The target is a replication initiator A N-terminal domain-containing protein from Erysipelotrichales, and the sequence used here may be a single domain of it. Its binding site combines an exposed strand, a helical surface rich in aromatic side chains, and neighboring loops.

Target sequence: MQEEYVILPRSFTNTKAYRDTYSLWTFTYLLFNCDNDGHLELNIRNLDLPISENKFKVSLKKLYDEGLIYGDTQGNHREIYISDYQEKYVK

The starting design, a 71-residue minibinder: GPPDEVVLTARVVRLLWRRAEAGDIDLSDVEDEDEDHEGVSPVAQRFAKLVKLYLRPMFNGEPATFLYLPQ

Predicted structure:
Amino acid sequence: MQEEYVILPRSFTNTKAYRDTYSLWTFTYLLFNCDNDGHLELNIRNLDLPISENKFKVSLKKLYDEGLIYGDTQGNHREIYISDYQEKYVK
Amino acid sequence: GPPDEVVLTARVVRLLWRRAEAGDIDLSDVEDEDEDHEGVSPVAQRFAKLVKLYLRPMFNGEPATFLYLPQ
């Protein structure tokens, strides 16, 4: 089995997520933890993250606002979908 | 010319985390718009900056040379 990877298109360099360190971290986290359809379900309260729940939620909001992800925008239980996952981030 | 896309592997992500734990890479030149580090451990702060430091040269067609420095 080849090593897991994601592809980041050049267009990503034009996003606020690319420029904002914690949004970049958060989006990278989502990319490596989603399924093959770009979907993940998580409970923020149960995650063992190196950043606080508030910082993670703020970062998610920035990603939602840019249209990089969609799904549940409220609460600790979130179903999240990465916009255009197959077209942009998978070979 | 600069590449149209960059590959980010799980191996690189793990390496960046190891370098964040070691704290041996100069991150003083890495800007970010989010200056609020409340609730973020020092290792996590370094890791977040390392991801940015890796991607910047890769999108410019340059190697991420900091990965080749001795620890």

The binder pairs its first strand with the target's strand, while its third helix and a long loop lie against the helical surface. All structures here are computed rather than measured, so every effect on binding is a prediction. Replacements are always made in the binder, beginning with the starting design as the current lead.

## Round 1: Positions 5, 52 and 56

What happens with arginine in place of both Glu5 and Lys52, and histidine in place of Arg56? The variant is far inferior by the score. In the current lead, Glu5 rests on target Ile7, Lys52 hydrogen-bonds to target Thr21 and the Arg19 backbone, and Arg56 grazes target Tyr18. The variant cannot be placed reliably, leaving the cause open.

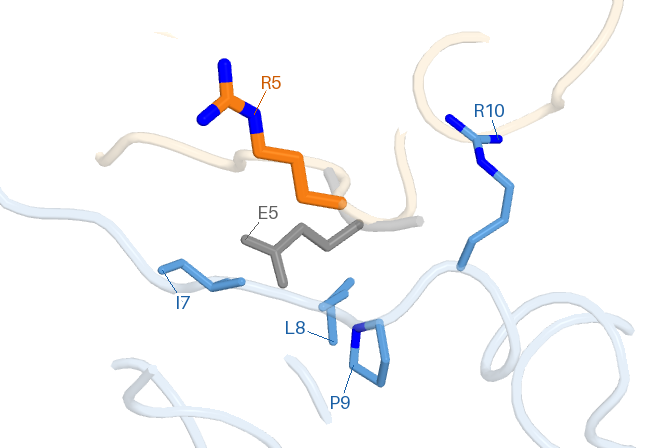
Arginine (new, orange) in place of Glu5 (old, gray), with target Ile7 through Arg10 in blue. In every panel, a dashed line is a polar contact in that particular model; the text goes by what most predictions agree on, which may be fewer bonds.

## Round 2: Neighbors on the third helix

How does the binder fare with leucine in place of Ala48 and histidine in place of Lys49? It is predicted to bind more tightly and becomes the current lead. Ala48 touches target Tyr22, whereas Leu48 also reaches target Thr21 and Trp25. Position 49 only brushes Thr21 either way, so better hydrophobic filling at 48 is the likelier explanation, though neither replacement is tested alone.

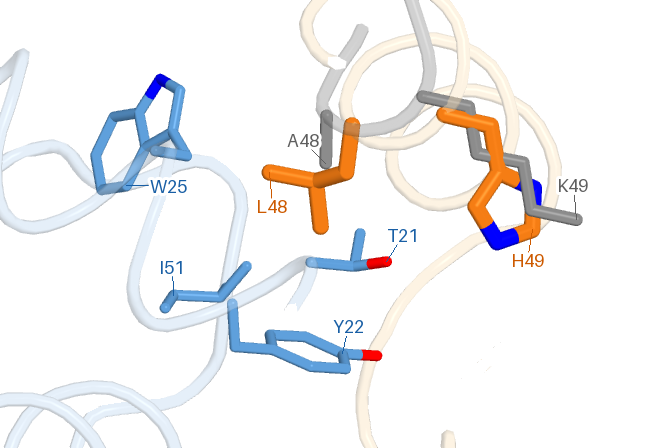
Leucine in place of Ala48 and histidine in place of Lys49, with target Thr21, Tyr22 and Trp25.

## Round 3: Strand, helix and loop

What about aspartate in place of Glu5, alanine in place of Arg11 and asparagine in place of Gly39? Predicted binding is much weaker. In the current lead, Glu5 forms a salt bridge with target Lys91, Arg11 makes a backbone hydrogen bond to target Glu3, and Gly39 skims target Ser52. The shorter aspartate might miss Lys91, but there is no dependable model of the complex to check.

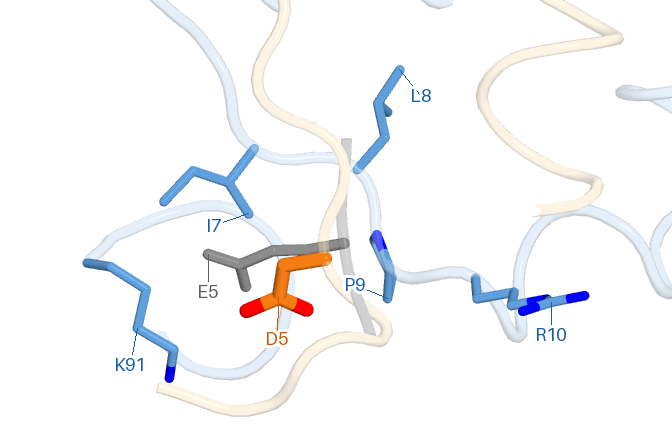
Aspartate in place of Glu5, with target Ile7 and Lys91.

## Round 4: Aromatic side chains

What comes of tyrosine in place of both Val6 and Gly39, with tryptophan in place of His37? By the score, this design is far inferior. Val6 ordinarily pairs backbones with target Leu8, and His37 in the loop hydrogen-bonds to and leans on target Tyr22. The larger rings may crowd the interface, although their placement is too uncertain to tell.

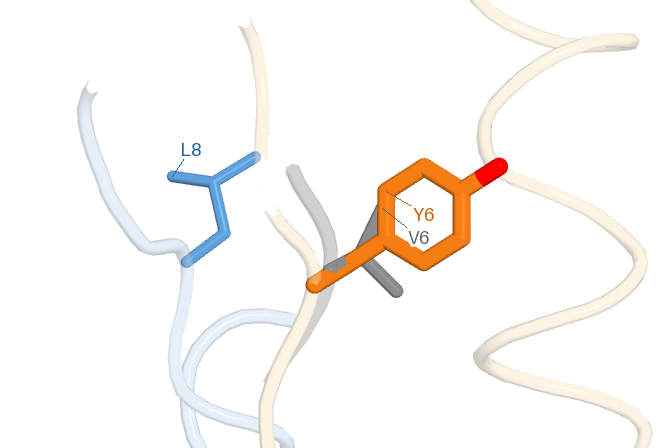
Tyrosine in place of Val6, beside target Leu8.

## Round 5: Positions 11 and 37

Does anything change with asparagine in place of Arg11 and leucine in place of His37? The variant is predicted to bind more weakly. On the first helix, Asn11 keeps the backbone hydrogen bond to target Glu3 and adds packing there. Leu37 loses hold of target Tyr22, plausibly the costlier change, since its side chain cannot hydrogen-bond as histidine's does.

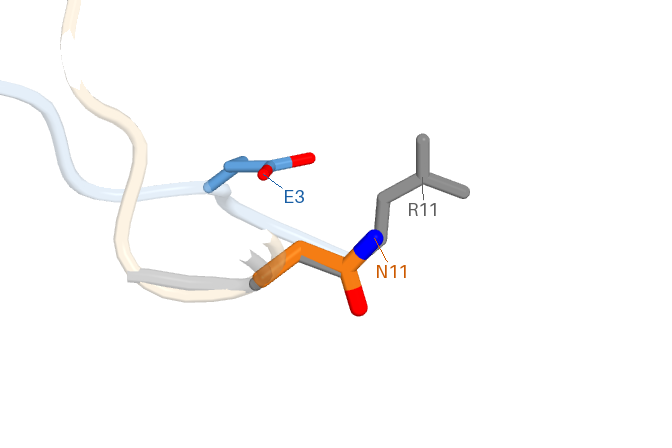
Asparagine in place of Arg11, beside target Glu3.

## Round 6: Rings on the third helix

What do phenylalanine in place of Leu48 and histidine in place of Val51 do? They leave the score about level, and the current lead stays. Phe48 extends to target Pro50 and Ile51, while His51 keeps valine's contact with target Leu24 and adds Trp25. Packing is lost between binder His37 and target Tyr22, and between binder Phe59 and target Pro9, which may offset those gains.

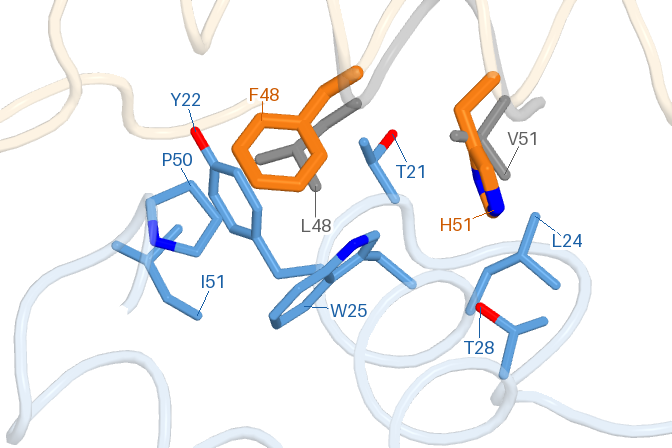
Phenylalanine in place of Leu48 and histidine in place of Val51, with target Tyr22, Leu24, Trp25, Pro50 and Ile51.

## Round 7: Positions 10 and 37

How about threonine in place of Ala10 and aspartate in place of His37? The result is far inferior by the score. Thr10 retains alanine's contacts with target Glu4 and adds Phe32. Asp37, however, gives up target Tyr22 for a glancing touch on Lys55, and binder Arg14 loses its salt bridge to target Glu3. As in round 5, removing His37 is a reasonable suspect.

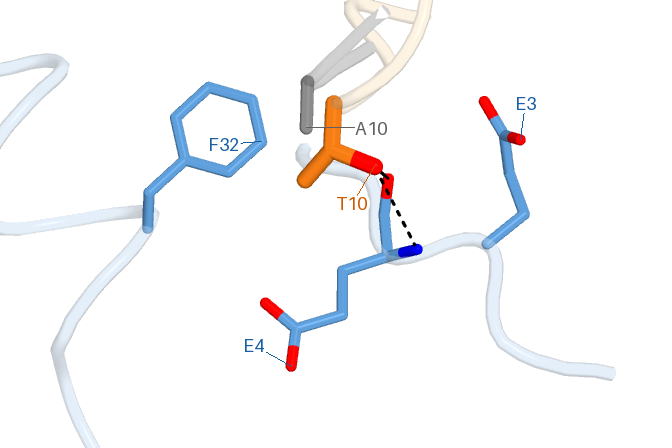
Threonine in place of Ala10, with target Glu3, Glu4 and Phe32.

## Round 8: Loop and third helix

What follows from valine in place of Glu35 and methionine in place of Leu55? The design is predicted to bind much more weakly. In the current lead, Glu35 touches target Tyr22 near the like-charged Asp20, and Leu55 nestles against target Leu8 and Leu24. Disturbed packing could outweigh any relief of repulsion, but no trustworthy binding arrangement emerges to confirm it.

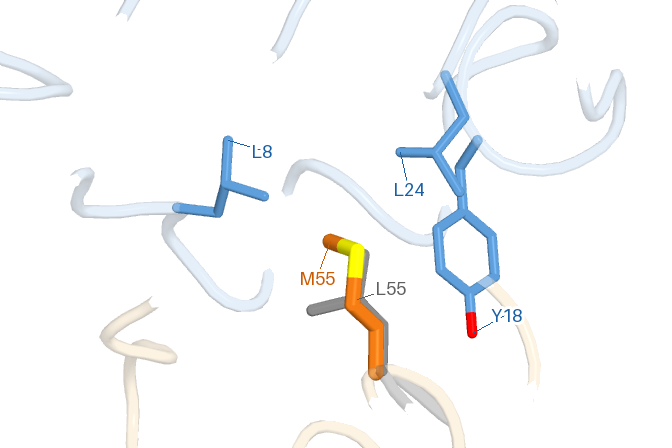
Methionine in place of Leu55, with target Leu8, Tyr18 and Leu24.

## Round 9: Positions 51, 58 and 64

Where do histidine in place of Val51, leucine in place of Met58 and proline in place of Ala64 take the design? It is superior by the score, and all three carry forward into the current lead. Val51 touches only target Leu24; His51 also meets target Trp25 and Thr28, hydrogen-bonding to the latter. A polar ring seems suited to this mix of hydrocarbon and hydroxyl.

Positions 58 and 64 have no lasting target contact before or after, but they may influence the binder's own shape. His51 brings no net gain alongside Phe48 in round 6, so it cannot take sole credit.

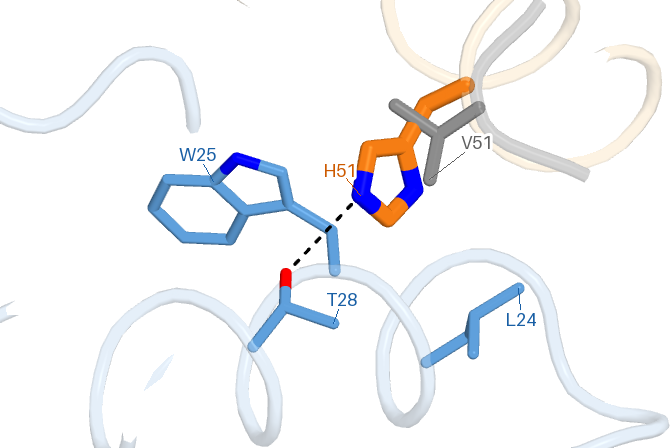
Histidine in place of Val51, with target Leu24, Trp25 and Thr28.

## Round 10: First and third helices

What is the effect of leucine in place of Arg18 and phenylalanine in place of Leu48? Predicted binding is essentially unchanged, and neither is kept. Position 18 stays off the interface. Phe48 adds target Thr21, Pro50 and Ile51 to leucine's contacts, while binder His37 and Ala44 lose packing against target Tyr22 and Pro50, respectively. Again, the ring appears to trade some contacts for others.

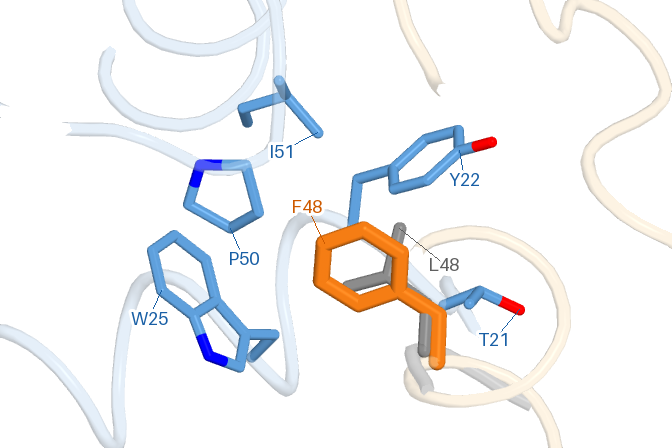
Phenylalanine in place of Leu48, with target Thr21, Tyr22, Trp25, Pro50 and Ile51.

## Round 11: Around the first strand

How does the design respond to alanine in place of Asp4 and lysine in place of Leu8? Much weaker binding is predicted. Asp4 and binder Leu8 pair backbones with target Arg10 and Val6, respectively, and the leucine side chain sits among target Val6, Thr28 and Phe32. A charge probably suits that largely nonpolar patch poorly, though the variant's position on the target is unresolved.

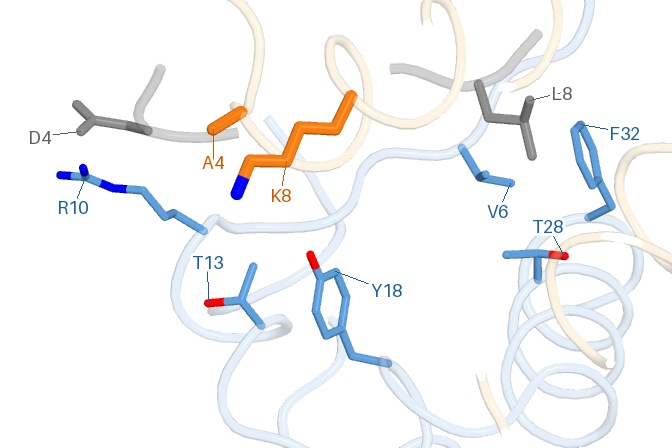
Lysine in place of Leu8 and alanine in place of Asp4, laid onto the earlier design's pose, with target Val6, Arg10, Thr28 and Phe32.

## Round 12: Positions 10 and 34

And proline in place of Ala10, with glutamate in place of Asp34? The score hardly moves, so the current lead stands. Proline, lacking an amide hydrogen, loses alanine's backbone bond to target Glu4 but gains contact with target Gln2 and Phe32. Asp34 lies near the like-charged target Asp20, whereas Glu34 forms a salt bridge with target Lys55. Some strand packing disappears too, so gains and losses may cancel.

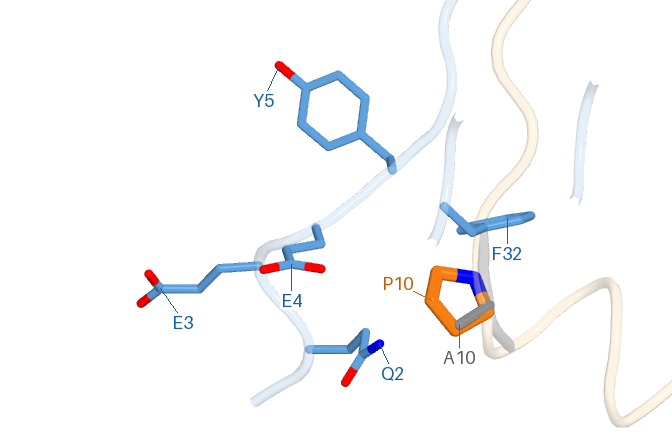
Proline in place of Ala10, with target Gln2, Glu4 and Phe32.

## Round 13: Revisiting 48 and 51

What if the starting residues return, with alanine in place of Leu48 and valine in place of His51? This variant is far inferior by the score. Both positions lose target Trp25, and position 51 also loses its packing and hydrogen bond with target Thr28. That supports the larger pair's value without separating their shares.

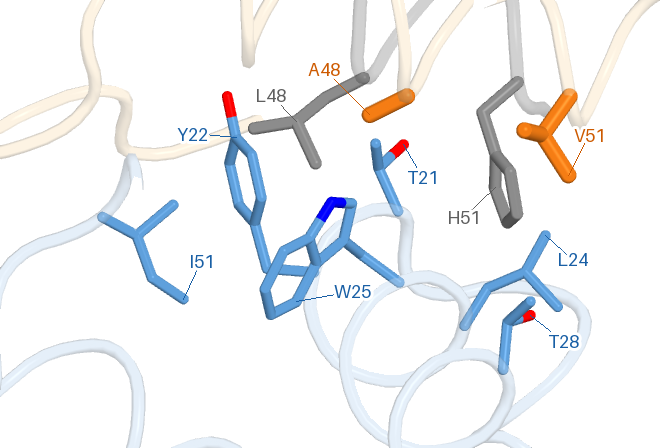
Alanine in place of Leu48 and valine in place of His51, with target Tyr22, Leu24, Trp25 and Thr28.

## Round 14: Positions 48, 58 and 64

How do alanine in place of both Leu48 and Pro64, and arginine in place of Leu58, work out? The binder is predicted to bind far more weakly. Ala48 keeps only target Tyr22, and the unchanged His51 also slips off target Trp25. Positions 58 and 64 still make no consistent contact, so thinner packing around Trp25 is a likely cause, though indirect effects remain possible.

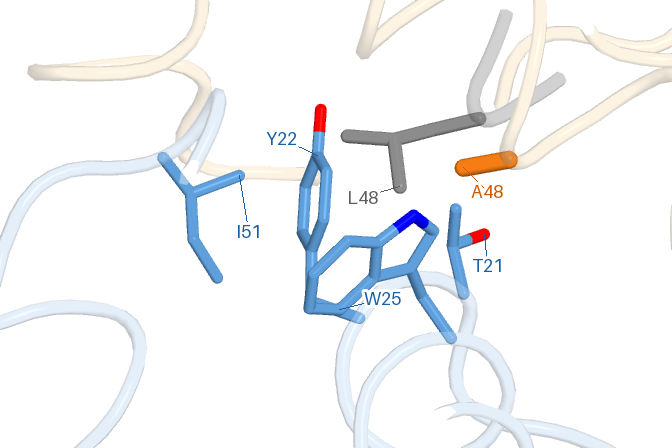
Alanine in place of Leu48, with target Tyr22 and Trp25.

## Round 15: Positions 39, 40 and 59

What results from lysine in place of Gly39, methionine in place of Val40 and glutamine in place of Phe59? By the score, the combination is far inferior. Lys39 finds no stable partner, and Met40 preserves valine's contacts with target Tyr22 and Ile51. Phe59 spans target Leu8, Arg10, Phe12, Thr13 and Tyr18, but Gln59 retains just Thr13 and Tyr18. A polar amide probably fills that pocket less well than a ring.

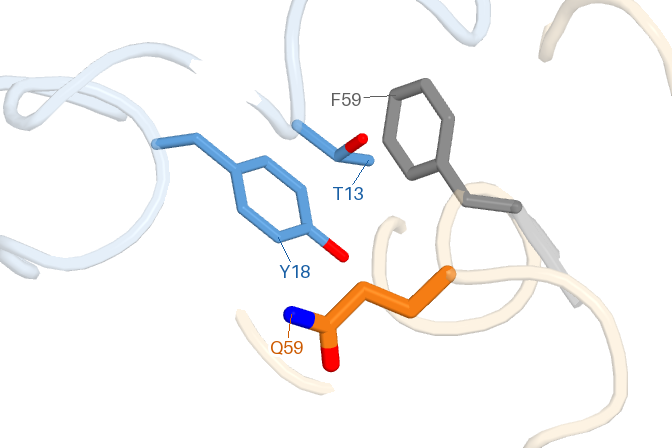
Glutamine in place of Phe59, with the old binder laid onto the new pose beside target Thr13 and Tyr18.

## Round 16: Positions 4, 6 and 47

What happens with glutamine in place of Asp4, phenylalanine in place of Val6 and valine in place of Phe47? Predicted binding weakens sharply. In the current lead, Asp4 and Val6 pair backbones with target Arg10 and Leu8, while Phe47 lies against target Trp25. Either region could be disrupted, but without a credible bound arrangement the contacts cannot say which.

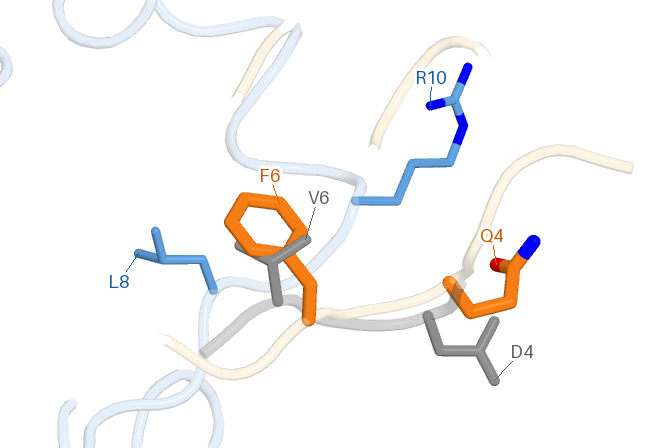
Phenylalanine in place of Val6 and glutamine in place of Asp4, with target Leu8 and Arg10.

## What the predictions favor

The best design comes from round 9 and is far superior to the start by the score. It carries Leu48, His49, His51, Leu58 and Pro64.

Its sequence: GPPDEVVLTARVVRLLWRRAEAGDIDLSDVEDEDEDHEGVSPVAQRFLHLHKLYLRPLFNGEPPTFLYLPQ

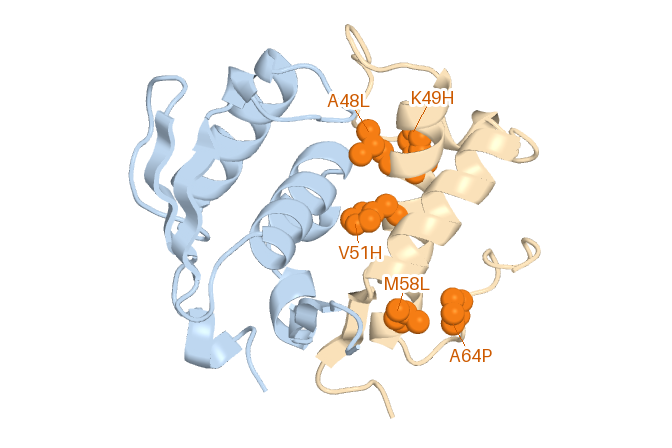
The whole final complex, with the target pale blue, the binder pale orange and side chains that differ from the start as orange spheres.

The predictions favor backbone pairing through binder positions 4, 6 and 8, with a hydrophobic side chain at 8 facing target Val6 and Phe32. On the third helix, they favor covering target Trp25 with aromatic Phe47, a sizable nonpolar residue at 48 and histidine at 51, which also hydrogen-bonds to target Thr28. Phenylalanine at 48 shows no clear advantage over leucine. An aromatic ring at 59 and the hydrogen bond from binder His37 to target Tyr22 complete the pattern.

Because the replacements come in groups, the cautions are inferences: avoid charge at binder position 8, bulky rings at 6, shrinking 47 or 48, removing His37, and a polar side chain at 59.